Side-chain replacements in a minibinder against ribonuclease 4

The target is ribonuclease 4 from Pongo abelii: QDGMYQRFLRQHVHPEETGGNDRYCNLMMQRRKMTLYHCKRFNTFIHEDIWNIRSICSTTNIQCKNGKTNCHEGVVKVTDCRDTGSSRAPNCRYRAMASTRRVVIACEGNPQVPVHFDG

The starting design is a 70-residue minibinder with three helices: SEEDAREENRKRRRLERYVRRRARRLRRRGATPEERAEQERLERRLVYVDEQFNELLDSLTDAELEEFGR

In silico complex, binder last:
């Protein structure tokens, strides 16, 4: 559980950014260790402070893609990073899309913390 | 395990090659709306397979990951 929360923070949380571009995606995907042996094809960074993200865990339970019901939705600022398909690890190239959109996260524990980004 | 990650990586690479070849073919000759929709579905499937592979990589110890990278 704690390991999954730390992984969520590493892969998905960057409150200091307000909207990333392609260069942001290239740097952050590498910095957060998602390009070492393979270019992760898609990853979302959430640009909200951690308290705002954790507050999503207090909303109504909804169904996750895997059928569990510990998912929750919220509207947050994000940068979505998608692999362009023309590069190989570790020198991955990404296209960014910054937006404010609905996301779905899975939460576990007491106190509840995010453990998985569902969409 | 490292073996599971290698197997999932083989599946991912096979799907990726197919999806990329199809995309190039469709760009050269053009795509119908139906062909474009199928390409989008295939790309979503590739994202899912990629997620499964990355979960397996995240489960490896540092030693296993280093061995995988050789």

The site is rich in positive charge and centres on a target loop running from Tyr37 to Arg41. In the starting design, the binder's first helix meets this loop through Arg12 and Glu16, its second through Leu46, Asp50, Phe53 and Asn54, and its third through Leu65. Binder Asp58 reaches a target helix bearing Arg7, Arg10 and Gln11.

All structures and outcomes here come from computed predictions, not measurements. Each variant is made from the current lead, the best design so far, and compared with it.

K11R replaces binder Lys11, a first-helix residue with no lasting target contact. As modeled, it appears to leave binding unaffected. Arg11 makes no lasting contact either, although the binder shifts, gaining backbone hydrogen bonds to target Arg7 while its Asp58 loses salt bridges. Keeping the same charge outside the interface probably matters little, and the starting design remains the lead.

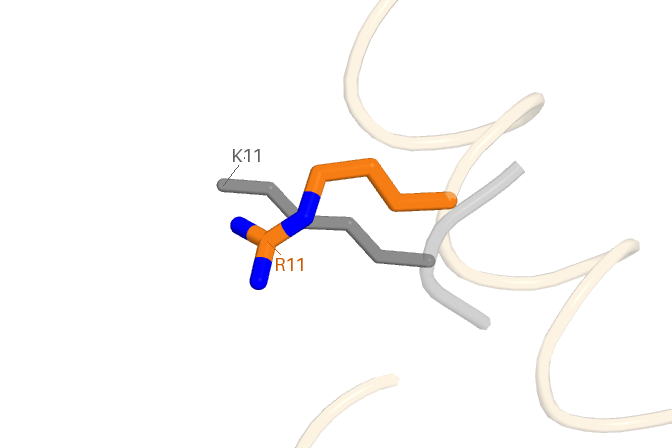
K11R, with the old side chain in gray and the new in orange; target residues, blue in other close-ups, are too distant to be drawn. Each close-up shows one of several predicted models, with close polar atoms joined by dashes; a bond that most other predictions lack is treated as absent in the text.

R44E reverses the charge of binder Arg44, in the second helix, which also has no regular partner on the target. Put simply, the binder is predicted to stick more tightly, and R44E is carried forward. Glu44 forms no steady contact, so direct interactions do not explain the gain. A less positive binder may suit this positively charged site.

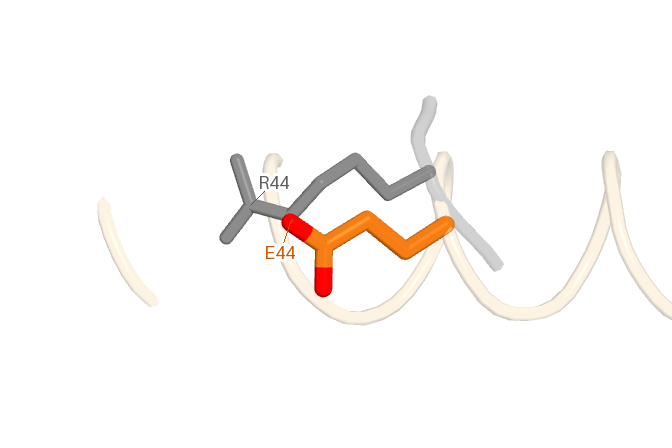
R44E, with no target residue near enough to be drawn.

G69L puts leucine at the end of the binder's third helix, where Gly69 grazes target Tyr37. The predicted effect on binding is negative, and glycine stays. The variant cannot be placed on the target with confidence, so its contacts are unknown. Leucine may be too bulky for the space beside the tyrosine.

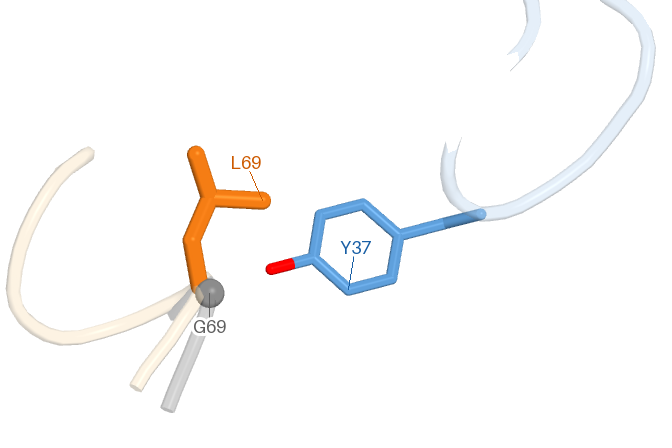
G69L and target Tyr37, with the old binder laid onto the new pose.

R12N shortens and neutralizes binder Arg12, which rests against target His38 from the first helix. Carrying it, the binder is expected to bind slightly better than the current lead, and the replacement is kept. Asn12 only brushes the histidine. Removing a positive charge near target Arg41 may be worth a little more than the lost packing.

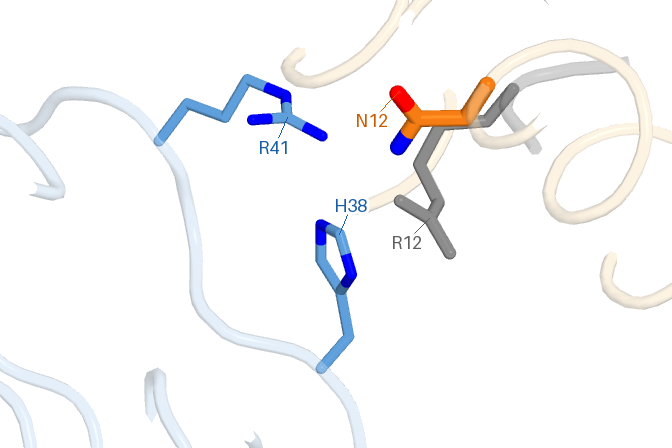
R12N beside target His38 and Arg41.

D58I replaces binder Asp58, in the second helix, which lies against target Arg7, forms a salt bridge with Arg10 and hydrogen-bonds to Gln11. Set against this variant, the current lead is predicted to be the better binder, so aspartate stays. Ile58 keeps only the packing against target Arg7. A hydrocarbon side chain can supply neither polar interaction, which likely accounts for the loss.

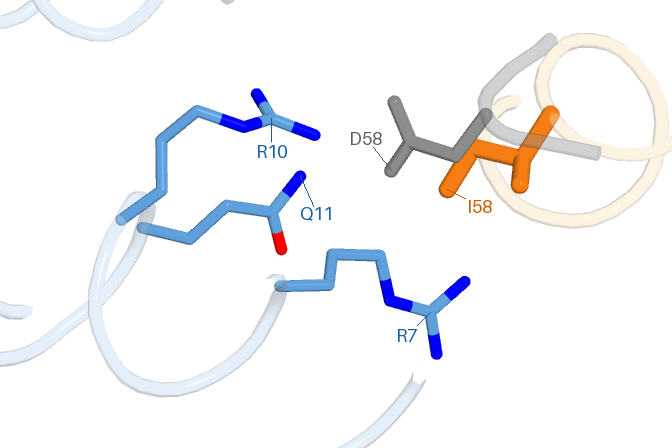
D58I beside target Arg7, Arg10 and Gln11.

N54R changes binder Asn54, a second-helix residue that sits against target Lys40. In the model it appears to impair binding, and it is dropped. The binder adopts a different pose, with Arg54 against target His38 and Arg41. A long, positive side chain is probably unwelcome so close to the like charge of that arginine.

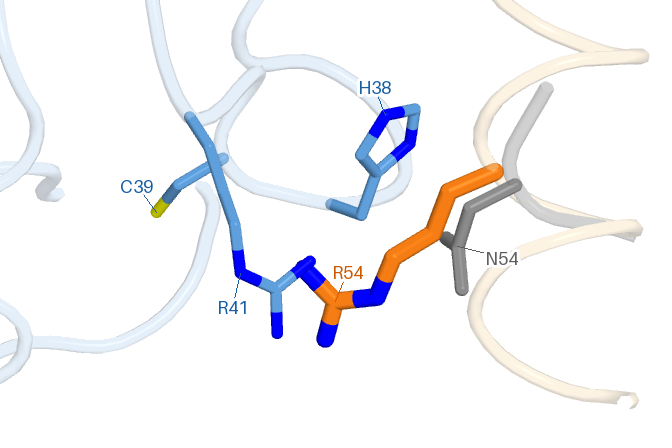
N54R and target His38, Cys39 and Arg41, with the old binder laid onto the new pose.

E16Q removes the charge from binder Glu16, the first-helix salt-bridge partner of target Arg41. The binder is predicted to stick about as tightly as before, and the lead is unchanged. Gln16 lies along the same arginine and hydrogen-bonds to it, suggesting that a neutral polar partner can stand in for a charged one here.

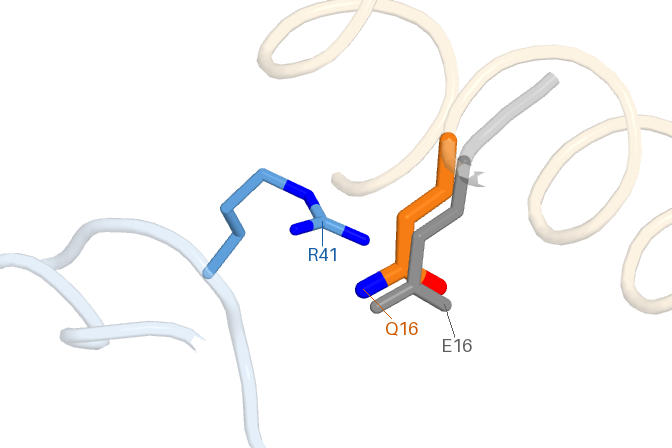
E16Q beside target Arg41.

E66W places a large aromatic ring in the third helix, where binder Glu66 makes only glancing contact with target Tyr37. The computed effect on binding is neutral, and glutamate stays. Trp66 engages the tyrosine no more than glutamate does, so its extra surface seems to go unused.

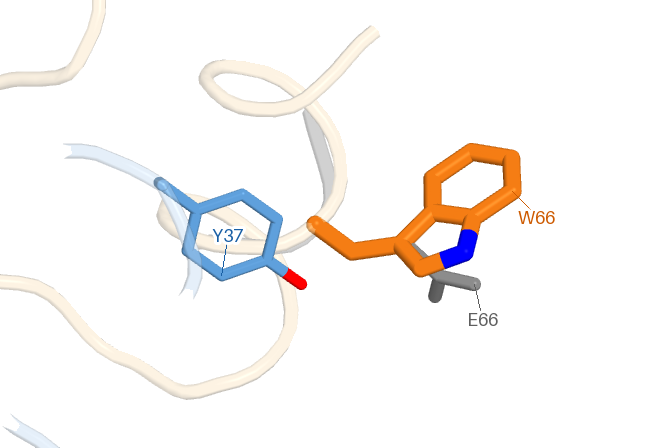
E66W beside target Tyr37.

G69A adds a methyl group to binder Gly69, which still just skims target Tyr37. With it, the binder is predicted to bind better than the current lead, and this variant takes over. Ala69 settles against the tyrosine as binder Phe68 leaves it, and binder Glu55 gains a hydrogen bond to target His116. Alanine plausibly fills a space too small for leucine, and it also favors a helix more than glycine does.

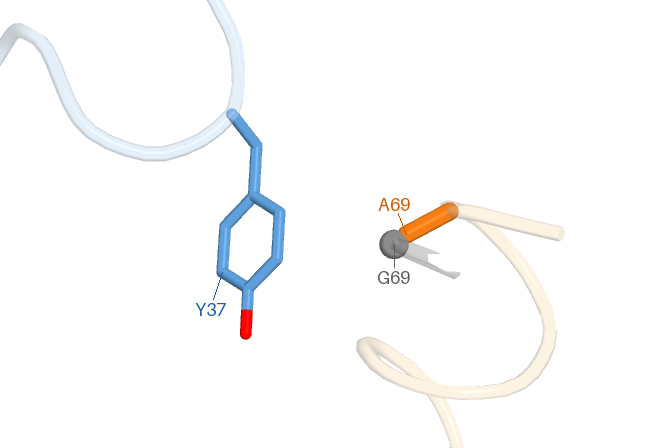
G69A beside target Tyr37.

L65M exchanges binder Leu65, which leans on target Tyr37 from the third helix, for a more flexible hydrophobic residue. If it goes ahead, the current lead is expected to be roughly matched, so leucine stays. Met65 covers the same tyrosine and apparently does the same job. The hydrogen bond from binder Glu55 to target His116 disappears without evident cost.

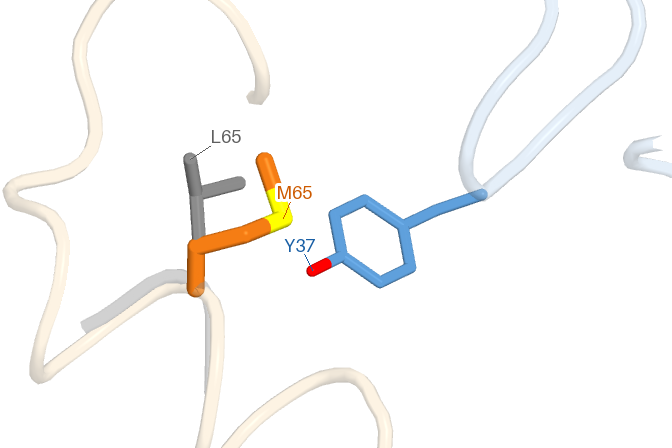
L65M beside target Tyr37.

E55Q neutralizes binder Glu55, the second-helix residue that hydrogen-bonds to target His116. The modeled replacement appears to weaken binding and is not kept. Gln55 only grazes target Arg7 and His116. Since L65M loses the same hydrogen bond without penalty, the missing negative charge near a positive surface may be the larger factor.

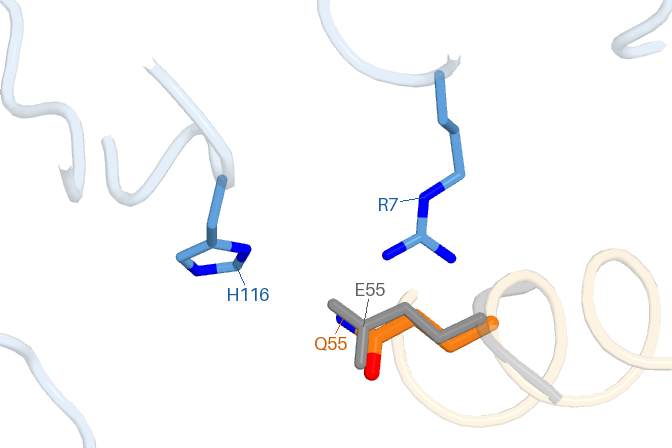
E55Q beside target Arg7 and His116.

R20S trims binder Arg20, in the first helix, which forms a salt bridge with target Asp83 and touches Gly85 but also lies near the positive Arg41. In short, predicted binding is about as tight as before, and arginine stays. Ser20 has no lasting target contact, and the salt bridge from binder Glu16 is lost too. Relief from charge repulsion may offset the lost attractions.

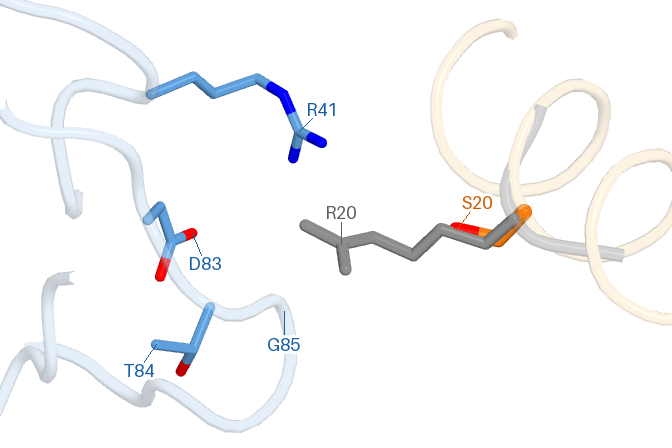
R20S with target Arg41, Asp83, Thr84 and Gly85.

E16M puts a nonpolar chain in place of binder Glu16, which both lies along target Arg41 and pairs with its charge. The effect on predicted binding is negative, and the lead stands. Met16 keeps only the packing, while binder Leu46 loses touch with that arginine and binder Glu55 loses its hydrogen bond. Given that glutamine is tolerated, this position seems to need a polar group, charged or not.

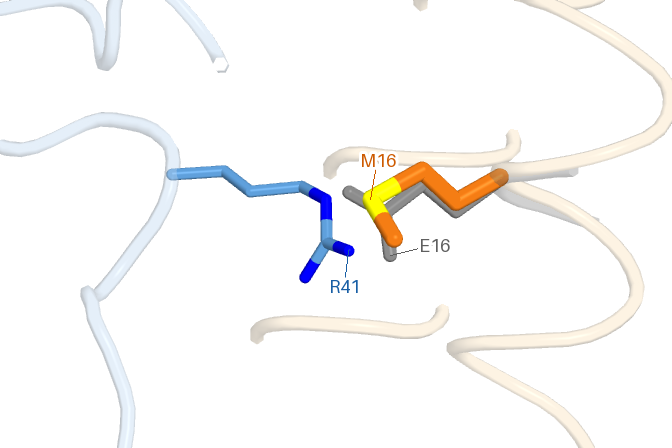
E16M beside target Arg41.

V47I adds one carbon to binder Val47, which contacts target Phe42 from the second helix. Carrying isoleucine, the binder is computed to bind better than the current lead, and V47I is carried forward. Ile47 meets the same phenylalanine and finds no new partner. The likely gain is a snugger hydrophobic fit against the ring.

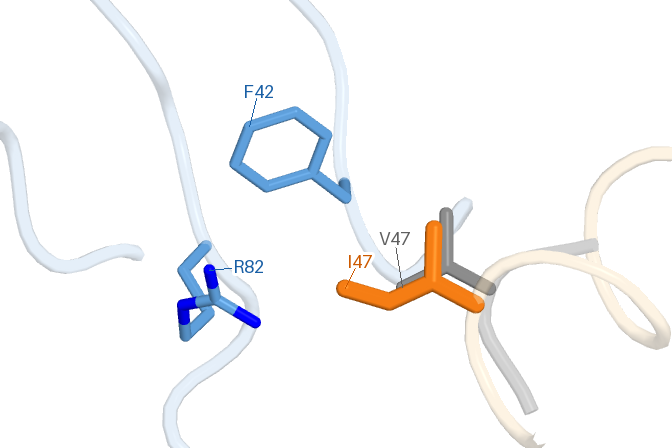
V47I beside target Phe42 and Arg82.

R20N replaces binder Arg20, which now hydrogen-bonds to the backbone of target Gly85 while still pairing with Asp83 and lying near Arg41. With this replacement, the current lead is predicted to be about equalled, and it stays in place. Asn20 has no regular target contact. Elsewhere, binder Leu57 and Phe68 gain packing, while binder Asn12 and Asp50 lose polar links to target Arg41. As with serine, gains and losses may cancel.

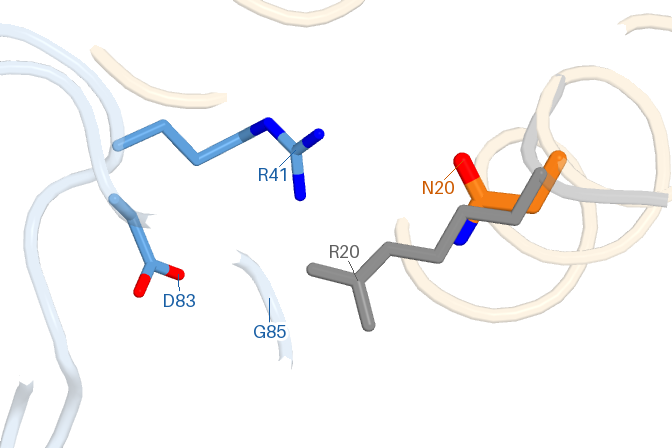
R20N with target Arg41, Asp83 and Gly85.

N54P introduces proline at binder Asn54, the neighbor of target Lys40. As modeled, it appears to impair binding severely, and it is dropped. No reliable pose emerges. Proline lacks the backbone hydrogen that a helix needs for its hydrogen bonding, so it probably distorts the second helix, which carries much of the interface.

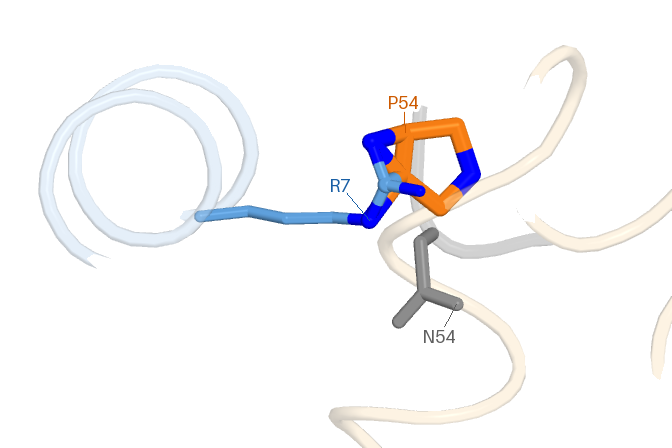
N54P and target Arg7, with the old binder laid onto the new pose.

E66F puts phenylalanine in place of binder Glu66, at the fringe of target Tyr37. Put simply, the binder is expected to stick much as before, and the replacement is not kept. Phe66 makes no steady target contact, although binder Tyr48 now touches target Lys65. As with tryptophan, the ring seems poorly placed to reach the target.

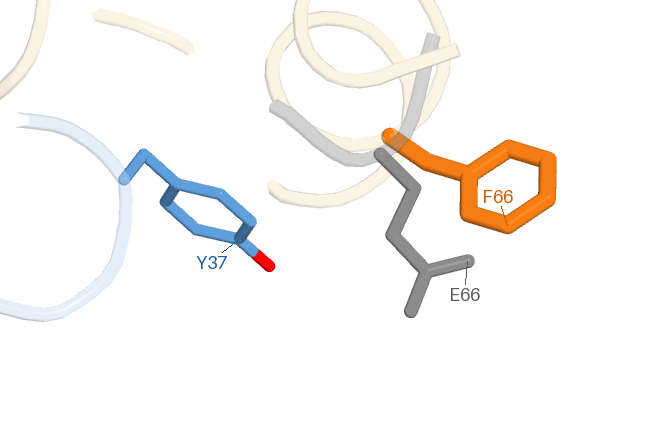
E66F with target Tyr37.

The best design overall carries R12N, R44E, V47I and G69A. It is predicted to bind far better than the starting design, with moderate confidence in the modeled interface.

Its sequence is: SEEDAREENRKNRRLERYVRRRARRLRRRGATPEERAEQERLEERLIYVDEQFNELLDSLTDAELEEFAR

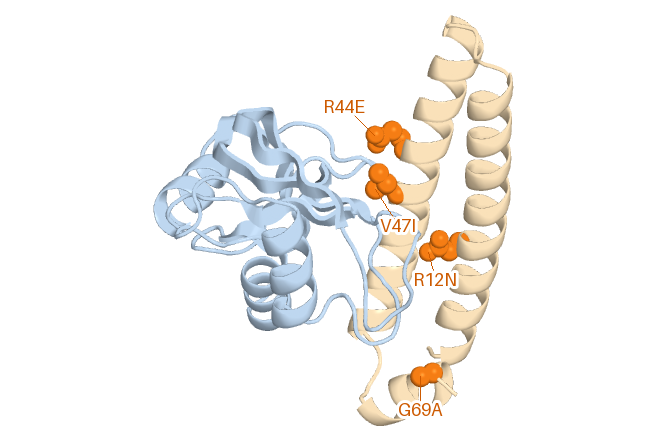
The whole final complex, with the target in pale blue, the binder in pale orange and the side chains that differ from the start as orange spheres.

Against this target, the predictions favor acidic and neutral polar side chains facing the positive surface. Binder Asp50 holds target His38 and Arg41, supported by packing from binder Leu46 and Phe53, although none of these binder positions is tested by replacement. Target Arg41 is also well served by glutamate or glutamine at binder position 16, and it hydrogen-bonds to binder Asn12 in the final model. Acidic residues are favored at binder positions 55 and 58, near target His116 and Arg7, and even at position 44, outside the contact area.

The predictions also favor modest hydrophobic side chains against the target's aromatic rings: isoleucine at binder position 47 for target Phe42, and leucine or methionine at 65 with alanine at 69 for target Tyr37. Binder positions 11, 20 and 66 are indifferent to the replacements tried. The changes to avoid in the binder are nonpolar residues at 16 or 58, loss of the charge at 55, a side chain as large as leucine at 69, and arginine or, above all, proline at 54.